The target is guanylate kinase from Bacillota, the enzyme that phosphorylates GMP to GDP. The site is a helix and the loop after it, together with a neighbouring acidic patch, and the binder is a nanobody, numbered sequentially along its chain. All structures and outcomes here are computed, so binding is predicted and never measured.

Target sequence: MSKGQLFIVSGPSGSGKDTILKEVLARCPRLEFSISTITRAMRKGEVEGEKYHFITKDKFLRLLEQGEFLEYNEYMGNFYGTPKTPVKKCLESGNDMILEVDVNGAEKVRSQLPDVVSIFIMPPSLEVLKKRLSGRGTETQEAILGRLKTAISEIKRASEFDYIVVNDNLECAVDNLISIIKSERSKRERMYYIIDEVLKDVGSFNW

Starting nanobody: EVQLVESGGGLVQAGGSLRLSCVASGITLGNGQNAWYRQPPGNERDWVATIHRNKLFYADSVKGRFTVSRDNAKNTLYLQMNSLEPEDTATYYCWDRRNKIWGQGTLVTVSS

Structure prediction before any mutation:
């Protein structure tokens, strides 16, 4: 069995990537999700170990010094990182893994790993994106515009990715992402072993 | 023919410097993503440094000591290695992401 594939998935807030990833992980066999390590306080509705491991800043910095992160970033005094060991174990087992990172994290991973496949989740329009960012009703117009500007800057970097998946219809977006993952499993580099397996008896085959 | 050819490796004492070159033929490096990797004796290939457009990225073990650069007029990727340590001993490989090709490598040996 060949080594698994690392997929990095990015997309702006409001792209629906969390919902897409939840459905893909539920439906696609031999696919795992990398749980990021972060230092910010847990928000309402978040569960330890589901998307994130929440740790102290001091513990994060000790793990960083020990070389335990594939990539890390800092934003507004909080650290975010991808633990190396779970990724290595998953891929060595032959399972694929999704790593959800922002565009800067994606750039750092692509810079290090020649075999990574990168996917950008795109909203269908700026109008839909603005509507999705406005949906809670508790934010000021200034906050919404700031989030929109950040999302636009991220969208401008979508051309750095191997694939773009547009989330207009959820089911179509899920099917498209699953199709990418399944297609990558069939690449020659992952399937070389089957050539030898099929031909193992050719010298002694009874015609 | 498409290829990457590394040169500039050799024997150097700890604390010394070397400059590696990787000349591309049959492709243009341009603003693409190019990288240096290294394989220490008996170990797996490790990432060293990457240049993509105007951005530079370095492994923690080489930050402040190594500099990656690219000269598009010469279609050449460079790695300037300063303050070399015995742990930097490896075969160094050039990588082009767009075409998914490796060079054949150049050996760097750092003696204590």
């Amino acid at each position: 069995m060949s080594k698994g594939q690392l997929f990095i998935v990015s997309g702006p807030s409001g792209s629906g990537k969390d919902t897409i990833l939840k459905e893909v992980l539920a439906r696609c066999p031999r696919l795992e999700f990398s749980i990021s390590t972060i230092t910010r306080a847990m928000r309402k509705g978040e569960v330890e170990g589901e998307k994130y491991h929440f740790i102290t800043k001091d513990k994060f910095l000790r793990l960083l010094e020990q070389g335990e992160f594939l990539e890390y970033n800092e934003y507004m005094g909080n650290f975010y990182g991808t633990p190396k060991t779970p990724v290595k174990k998953c891929l060595e087992s032959g399972n694929d893994m999704i790593l959800e990172v922002d565009v800067n994290g994606a750039e750092k991973v692509r810079s290090q790993l020649p075999d990574v496949v990168s996917i950008f989740i795109m909203p269908p329009s700026l109008e839909v994106l603005k509507k999705r960012l406005s949906g809670r009703g508790t934010e000021t117009q200034e906050a919404i515009l700031g989030r929109l500007k950040t999302a636009i800057s991220e969208i401008k970097r979508a051309s750095e990715f191997d694939y773009i998946v547009v989330n207009d219809n959820l089911e179509c977006a899920v099917d498209n992402l699953i199709s990418i993952i399944k297609s990558e499993r069939s690449k020659r580099e992952r399937m070389y072993y089957i050539i030898d397996e099929v031909l193992k008896d050719v010298g002694s085959f009874n015609w | 023919e498409v290829q990457l050819v590394e040169s500039g490796g050799g024997l150097v004492q700890a604390g010394g410097s070397l400059r590696l070159s990787c000349v591309a033929s049959g492709i243009t490096l341009g603003n693409g993503q190019n990288a240096w990797y290294r394989q220490p004796p008996g170990n797996e290939r490790d990432w060293v440094a990457t240049i993509h457009r105007n951005k530079l990225f370095y492994a923690d073990s080489v930050k402040g000591r190594f500099t990656v650069s690219r000269d598009n007029a010469k279609n050449t990727l460079y790695l300037q290695m300063n303050s070399l340590e015995p742990e930097d001993t490896a075969t160094y490989y050039c990588w082009d992401r767009r075409n998914k090709i490796w060079g054949q490598g150049t050996l760097v040996t750092v003696s204590s």

On the target, the helix carries Glu107, Lys108, Arg110, Ser111 and Gln112, the loop carries Pro114 and Val116, and Glu160 and Asp162 lie nearby. Each round is compared with the reference, the best design so far, which is initially the starting nanobody.

The first round changes the binder's Phe57 to Lys in CDR2, and the design ranks far worse. The phenyl ring lies against the target's Glu107 and Ser111, whereas the lysine variant has no reliable docking. A flexible, charged chain probably cannot replace that flat surface, even beside a glutamate.

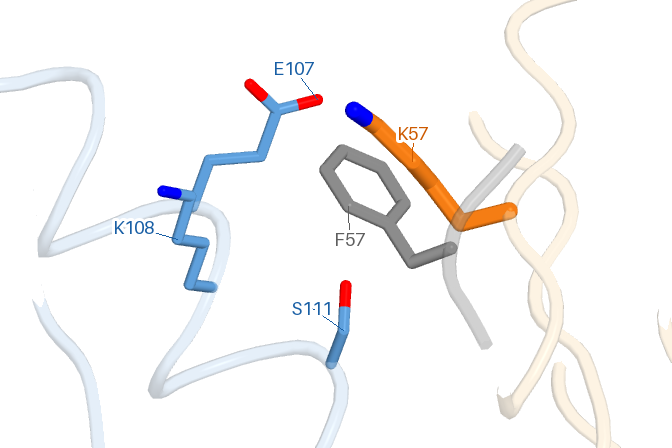
Phe57 to Lys near Glu107, Lys108 and Ser111, with the old side chain gray, the new one orange and target residues blue. Dashes in these pictures mark polar contacts in a single prediction; the text goes by what most predictions agree on, which may be fewer bonds.

Thr50 to Asn in CDR2, together with Arg97 to Leu in CDR3, is predicted to be severely damaging. In the reference, Thr50 hydrogen-bonds to the backbone of the target's Ser111. Arg97 rests along the target's Arg110, bonds to the backbone of Pro114 and Val116, and forms a salt bridge with Asp162. Leucine can make none of those polar interactions, but the variant cannot be placed with confidence and the two effects cannot be separated.

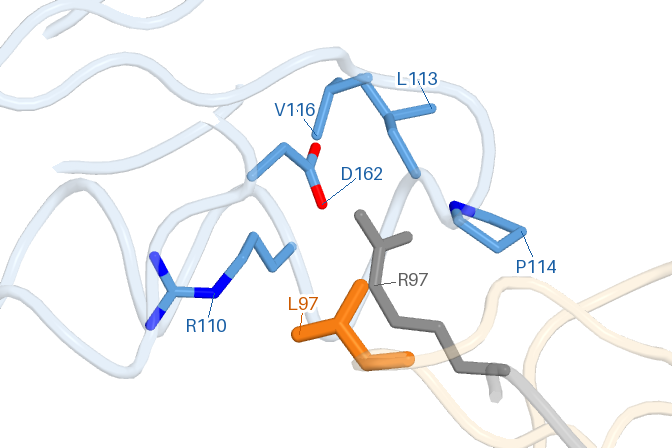
Arg97 to Leu, shown with the target's Arg110, Pro114, Val116 and Asp162.

With Lys55 to Arg in CDR2, the nanobody ranks better. Arginine keeps the lysine's salt bridge to the target's Glu107 and adds one to Glu160, though the like charge of Arg157 remains close. Its broad guanidinium group seems better able to span the two carboxylates. This design becomes the reference.

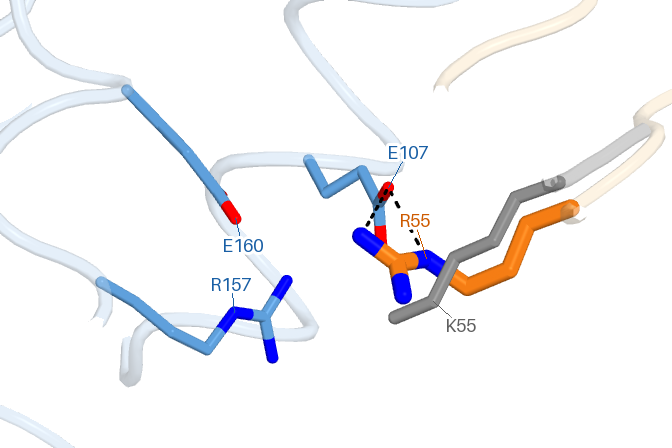
Lys55 to Arg among the target's Glu107, Arg157 and Glu160.

His52 to Lys, also in CDR2, gives a far poorer predicted binder. Histidine hydrogen-bonds to the target's Glu107 and leans on Glu160, while the lysine variant finds no dependable binding mode. Despite the acidic neighbours, a long cation may simply not fit here.

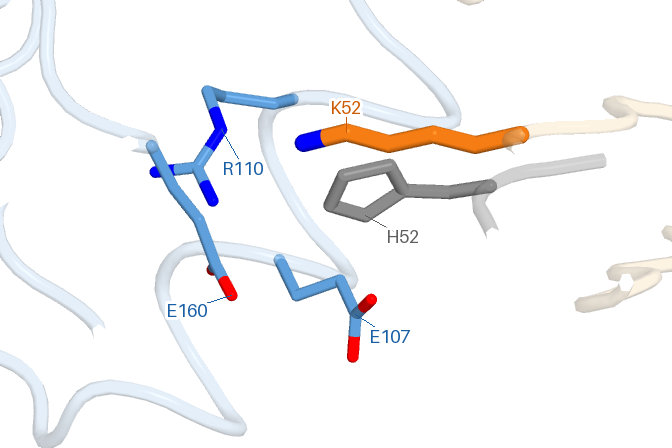
His52 to Lys beside the target's Glu107, Arg110 and Glu160.

Reversing a charge with Arg55 to Asp ranks worse. The bridges to Glu107 and Glu160 disappear, and the nanobody adopts a different pose in which Asp55 pairs with the target's Lys22. Repulsion from the two glutamates is a plausible cause of the move.

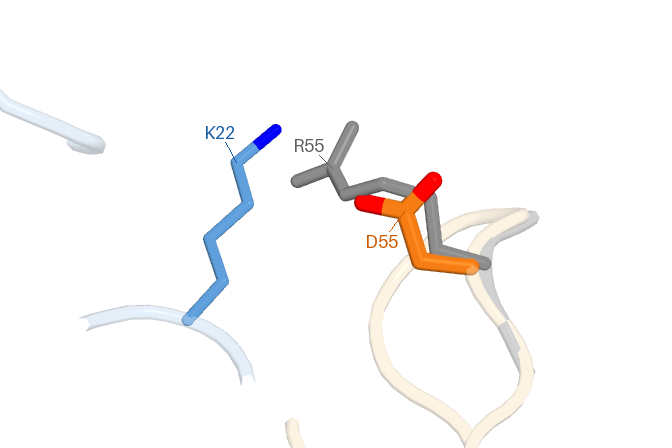
Arg55 to Asp with the target's Lys22, the old binder overlaid on the new pose.

In CDR1, Gln33 to Leu is predicted to be advantageous. Glutamine touches the target's Arg110 and hydrogen-bonds to its backbone; leucine keeps only the nonpolar contact, and the binder's Arg97 loses a bond to the backbone of Leu113. These losses do not explain the gain, although leucine may suit the aliphatic stem of Arg110. Leu33 is carried forward.

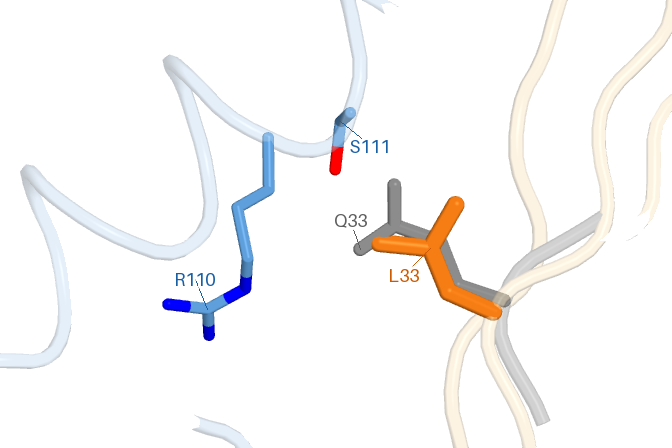
Gln33 to Leu next to the target's Arg110 and Ser111.

The next round pairs Phe57 to Tyr with Arg97 to Gln, and it ranks far worse. Tyr57 gains a hydrogen bond to the target's Glu107 but leaves Ser111, and Gln97 only grazes Arg110 and Asp162. Elsewhere in the binder, Lys100 takes over the Asp162 bridge and Tyr37 bonds to the Ser111 backbone, while Leu33 and Thr50 lose their respective holds on Arg110 and the Ser111 backbone. The rearrangement apparently does not make up for what is lost, though neither substitution is isolated.

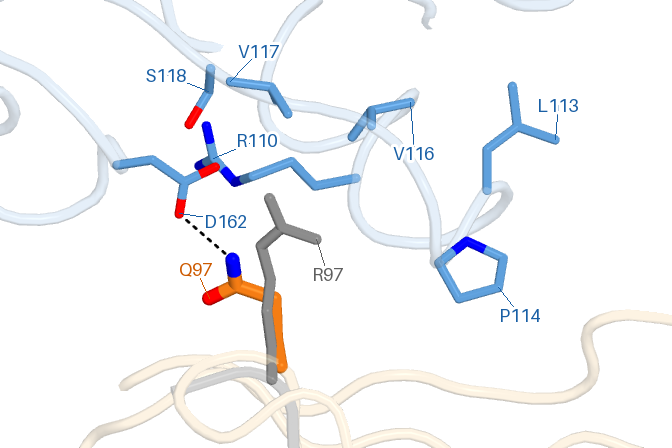
Arg97 to Gln, with the target's Arg110, Pro114, Val116 and Asp162.

Trp95 to Ile and Arg97 to Trp, both in CDR3, together yield a much poorer predicted binder. No convincing complex emerges. The pair removes an aromatic ring from the target's Pro114 and the positive charge from beside Asp162, and either loss could matter.

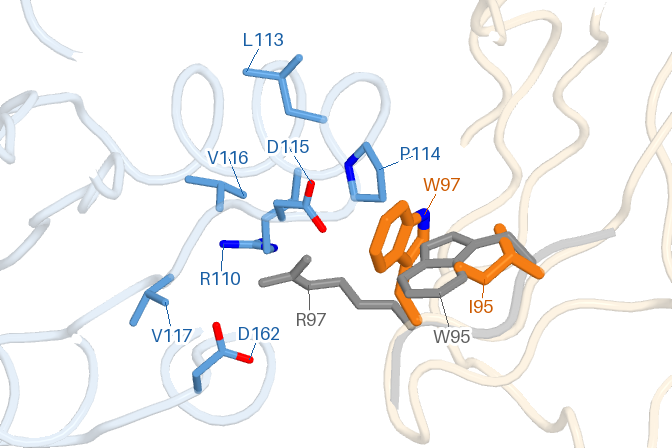
Trp95 to Ile and Arg97 to Trp, laid onto the earlier pose near the target's Arg110, Pro114, Val116 and Asp162.

Combining Arg55 to Gly with Phe57 to Leu is predicted to be highly damaging. Glycine has no side chain to reach the target's glutamates, and leucine lacks the flat face that covers Glu107 and Ser111. The docking becomes uncertain, perhaps because CDR2 gives up both at once.

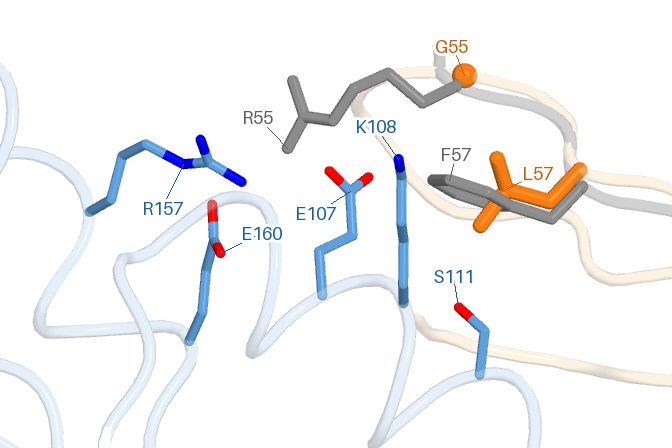
Arg55 to Gly and Phe57 to Leu near the target's Glu107, Ser111 and Glu160.

His52 to Thr with Trp95 to Phe ranks better. Thr52 preserves the hydrogen bond to the target's Glu107 and now nestles against that residue instead of Glu160, while Phe95 still covers Pro114. The surrounding CDR2 contacts shift: Arg53 bonds to the target's Ser159, and Asn54 meets Glu107 and bonds to it. Arg55 gives up its Glu160 bridge and its packing against Glu107, but also escapes Arg157. A smaller residue at 52 may let the loop settle, although the credit belongs to the pair. Both substitutions enter the reference.

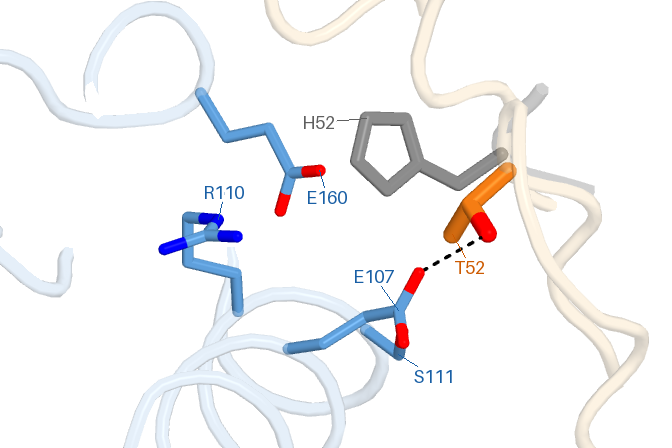
His52 to Thr, shown with the target's Glu107, Ser111 and Glu160.

Phe95 to Tyr is predicted to be tolerated, ranking about level with the reference. The ring still sits on the target's Pro114, and the hydroxyl adds a bond to that residue's backbone with no evident benefit. Ring contact seems to be what counts, and Phe95 stays.

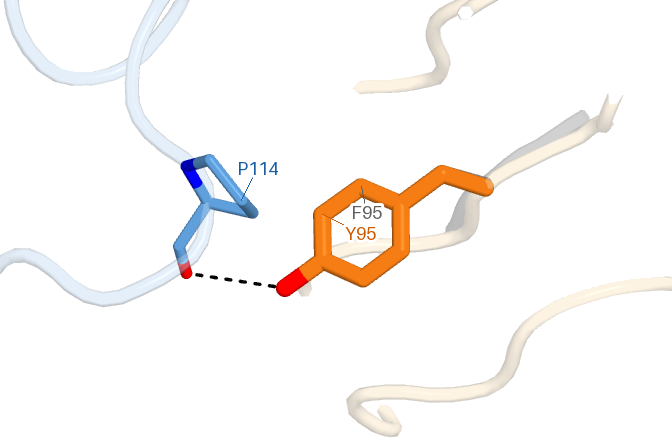
Phe95 to Tyr against the target's Pro114.

When Arg55 to Lys accompanies Arg97 to His, the design ranks far worse. Lys55 keeps the salt bridge to the target's Glu107, but His97 retains only the contact with Arg110. The binder's Lys100 steps in at Val116 and Asp162, while Arg53 loses Ser159 and Asn54 loses Glu107. Since lysine at 55 is workable in the starting design, the shorter, mostly neutral histidine is the likelier cause.

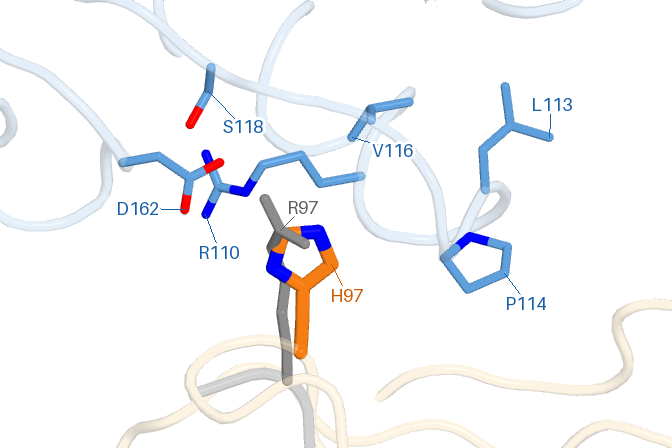
Arg97 to His, with the target's Arg110, Pro114, Val116 and Asp162.

Arg55 to Pro makes a far poorer predicted binder. Arginine here pairs with the target's Glu107, close to the like charge of Lys108, and the proline variant has no trustworthy placement. Proline removes the charge and restricts the backbone, so it may also distort CDR2.

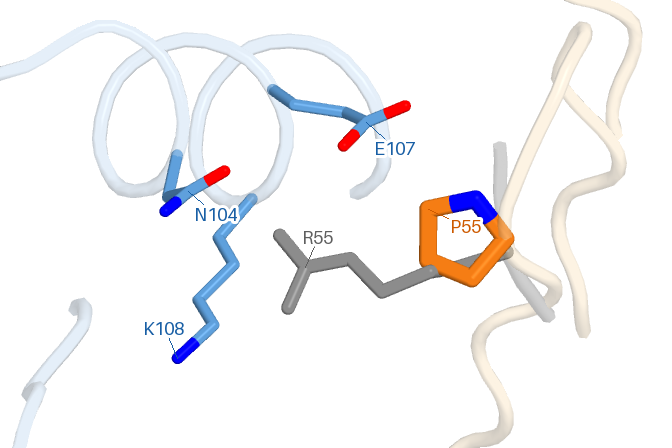
Arg55 to Pro near the target's Asn104, Glu107 and Lys108.

Thr52 to Ala together with Phe95 to Tyr ranks far below the reference. Tyr95 contacts the target's Pro114 as it did when tolerated alone, which points to the alanine. Lacking a hydroxyl, Ala52 merely brushes Glu107. The binder's Arg53 and Asn54 lose their bonds to Ser159 and Glu107, and Arg53 and Arg55 come near the target's positive Arg157. Thr52 thus appears to organise its neighbours as well as making its own bond.

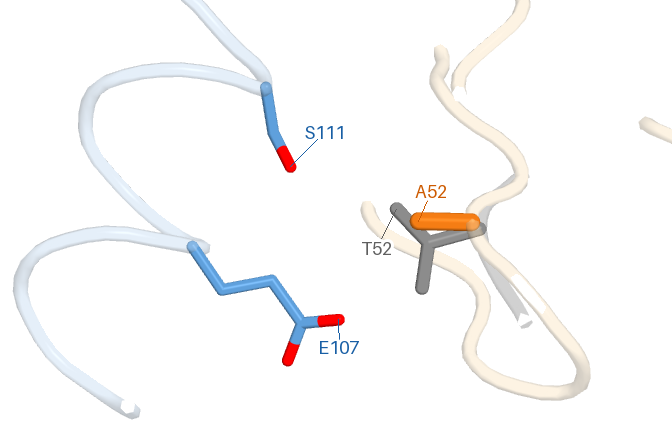
Thr52 to Ala beside the target's Glu107 and Ser111.

In CDR3, Lys100 to Phe is predicted to be strongly damaging. The lysine hardly reaches the target's Pro114, and phenylalanine makes only glancing contact with Pro114 and Asp115. Over in CDR2, Arg53 and Asn54 again lose their bonds to Ser159 and Glu107. The local contacts do not explain so large a drop.

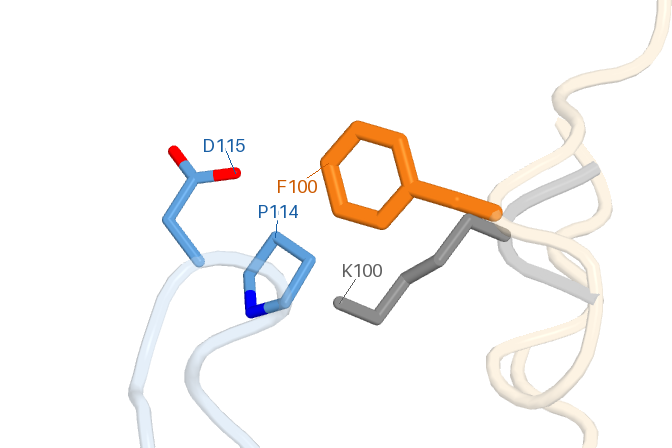
Lys100 to Phe near the target's Pro114 and Asp115.

Arg97 to Ala on its own ranks far worse. Alanine makes no lasting contact with the target, forfeiting the backbone bonds at Pro114 and Val116, the Asp162 bridge and the contact with Arg110. This isolates position 97 and suggests that those interactions far outweigh any repulsion from Arg110.

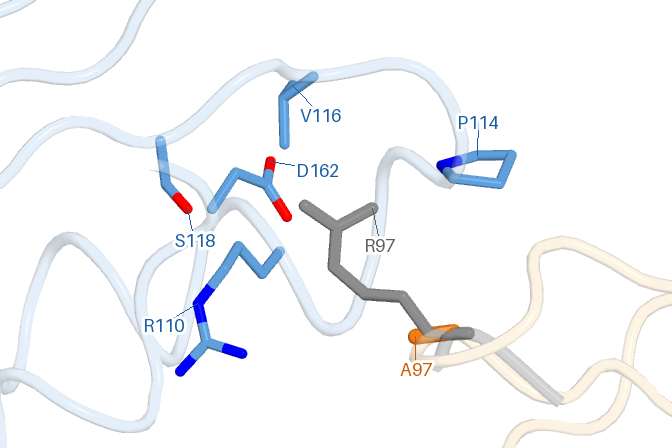
Arg97 to Ala, shown with the target's Arg110, Pro114, Val116 and Asp162.

Thr52 to Ala combined with Arg97 to Ser gives a much poorer predicted binder. The complex is too uncertain to read contacts from. Alanine cannot bond to the target's Glu107 and serine is presumably too short for the arginine's partners, so both sides of the interface are probably weakened.

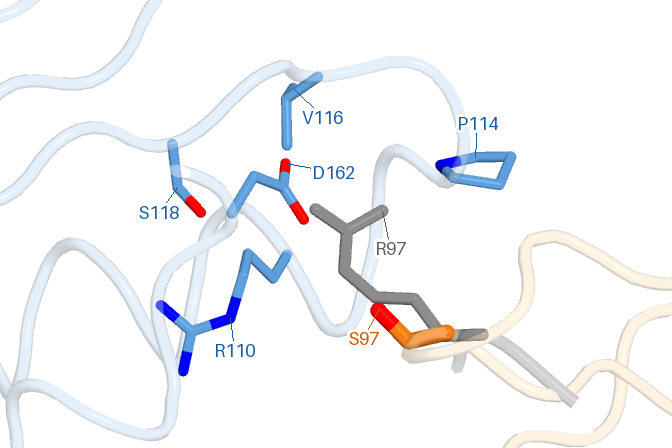
Arg97 to Ser among the target's Arg110, Pro114, Val116 and Asp162.

The best design overall carries Gln33 to Leu, His52 to Thr, Lys55 to Arg and Trp95 to Phe. It ranks far better than the starting nanobody, and its interface is predicted with confidence.

Final nanobody: EVQLVESGGGLVQAGGSLRLSCVASGITLGNGLNAWYRQPPGNERDWVATITRNRLFYADSVKGRFTVSRDNAKNTLYLQMNSLEPEDTATYYCFDRRNKIWGQGTLVTVSS

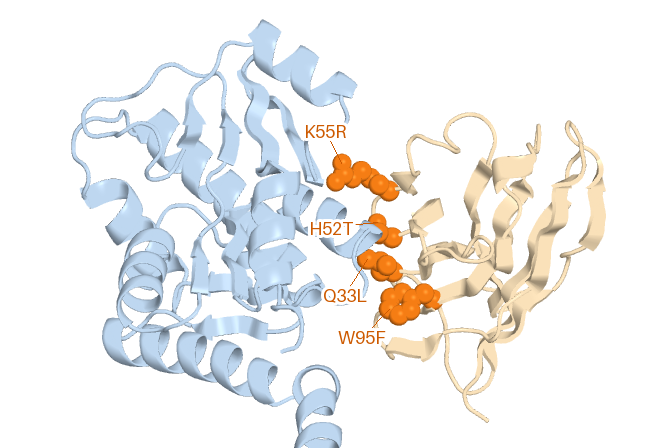
The whole final complex, with the target pale blue, the binder pale orange and side chains that differ from the start as orange spheres.

Against this target, the predictions favor arginine at binder position 97, long enough to reach Asp162 and able to donate hydrogen bonds to the backbone of Pro114 and Val116. Around the target's Glu107 they favor a small hydrogen-bonding residue at 52, a positive one at 55, preferably arginine, and phenylalanine at 57, with the binder's Arg53 and Asn54 extending the network to Ser159 and Glu160. Leucine at 33 suits the target's Arg110, and an aromatic ring at 95, phenylalanine or tyrosine alike, suits Pro114. The binder's Tyr37, Trp47 and Thr50 hold the backbone of Ser111 and Gln112, and Trp102 adds cover over Pro114, although none of these is tested alone.

The predictions argue against replacing Arg97, and against lysine at 52 or 57, alanine at 52, aspartate or proline at 55, and phenylalanine at 100. An extra hydrogen bond or a seemingly complementary charge is not enough by itself; the favored side chains fit their own niche while keeping both CDR2 and CDR3 engaged.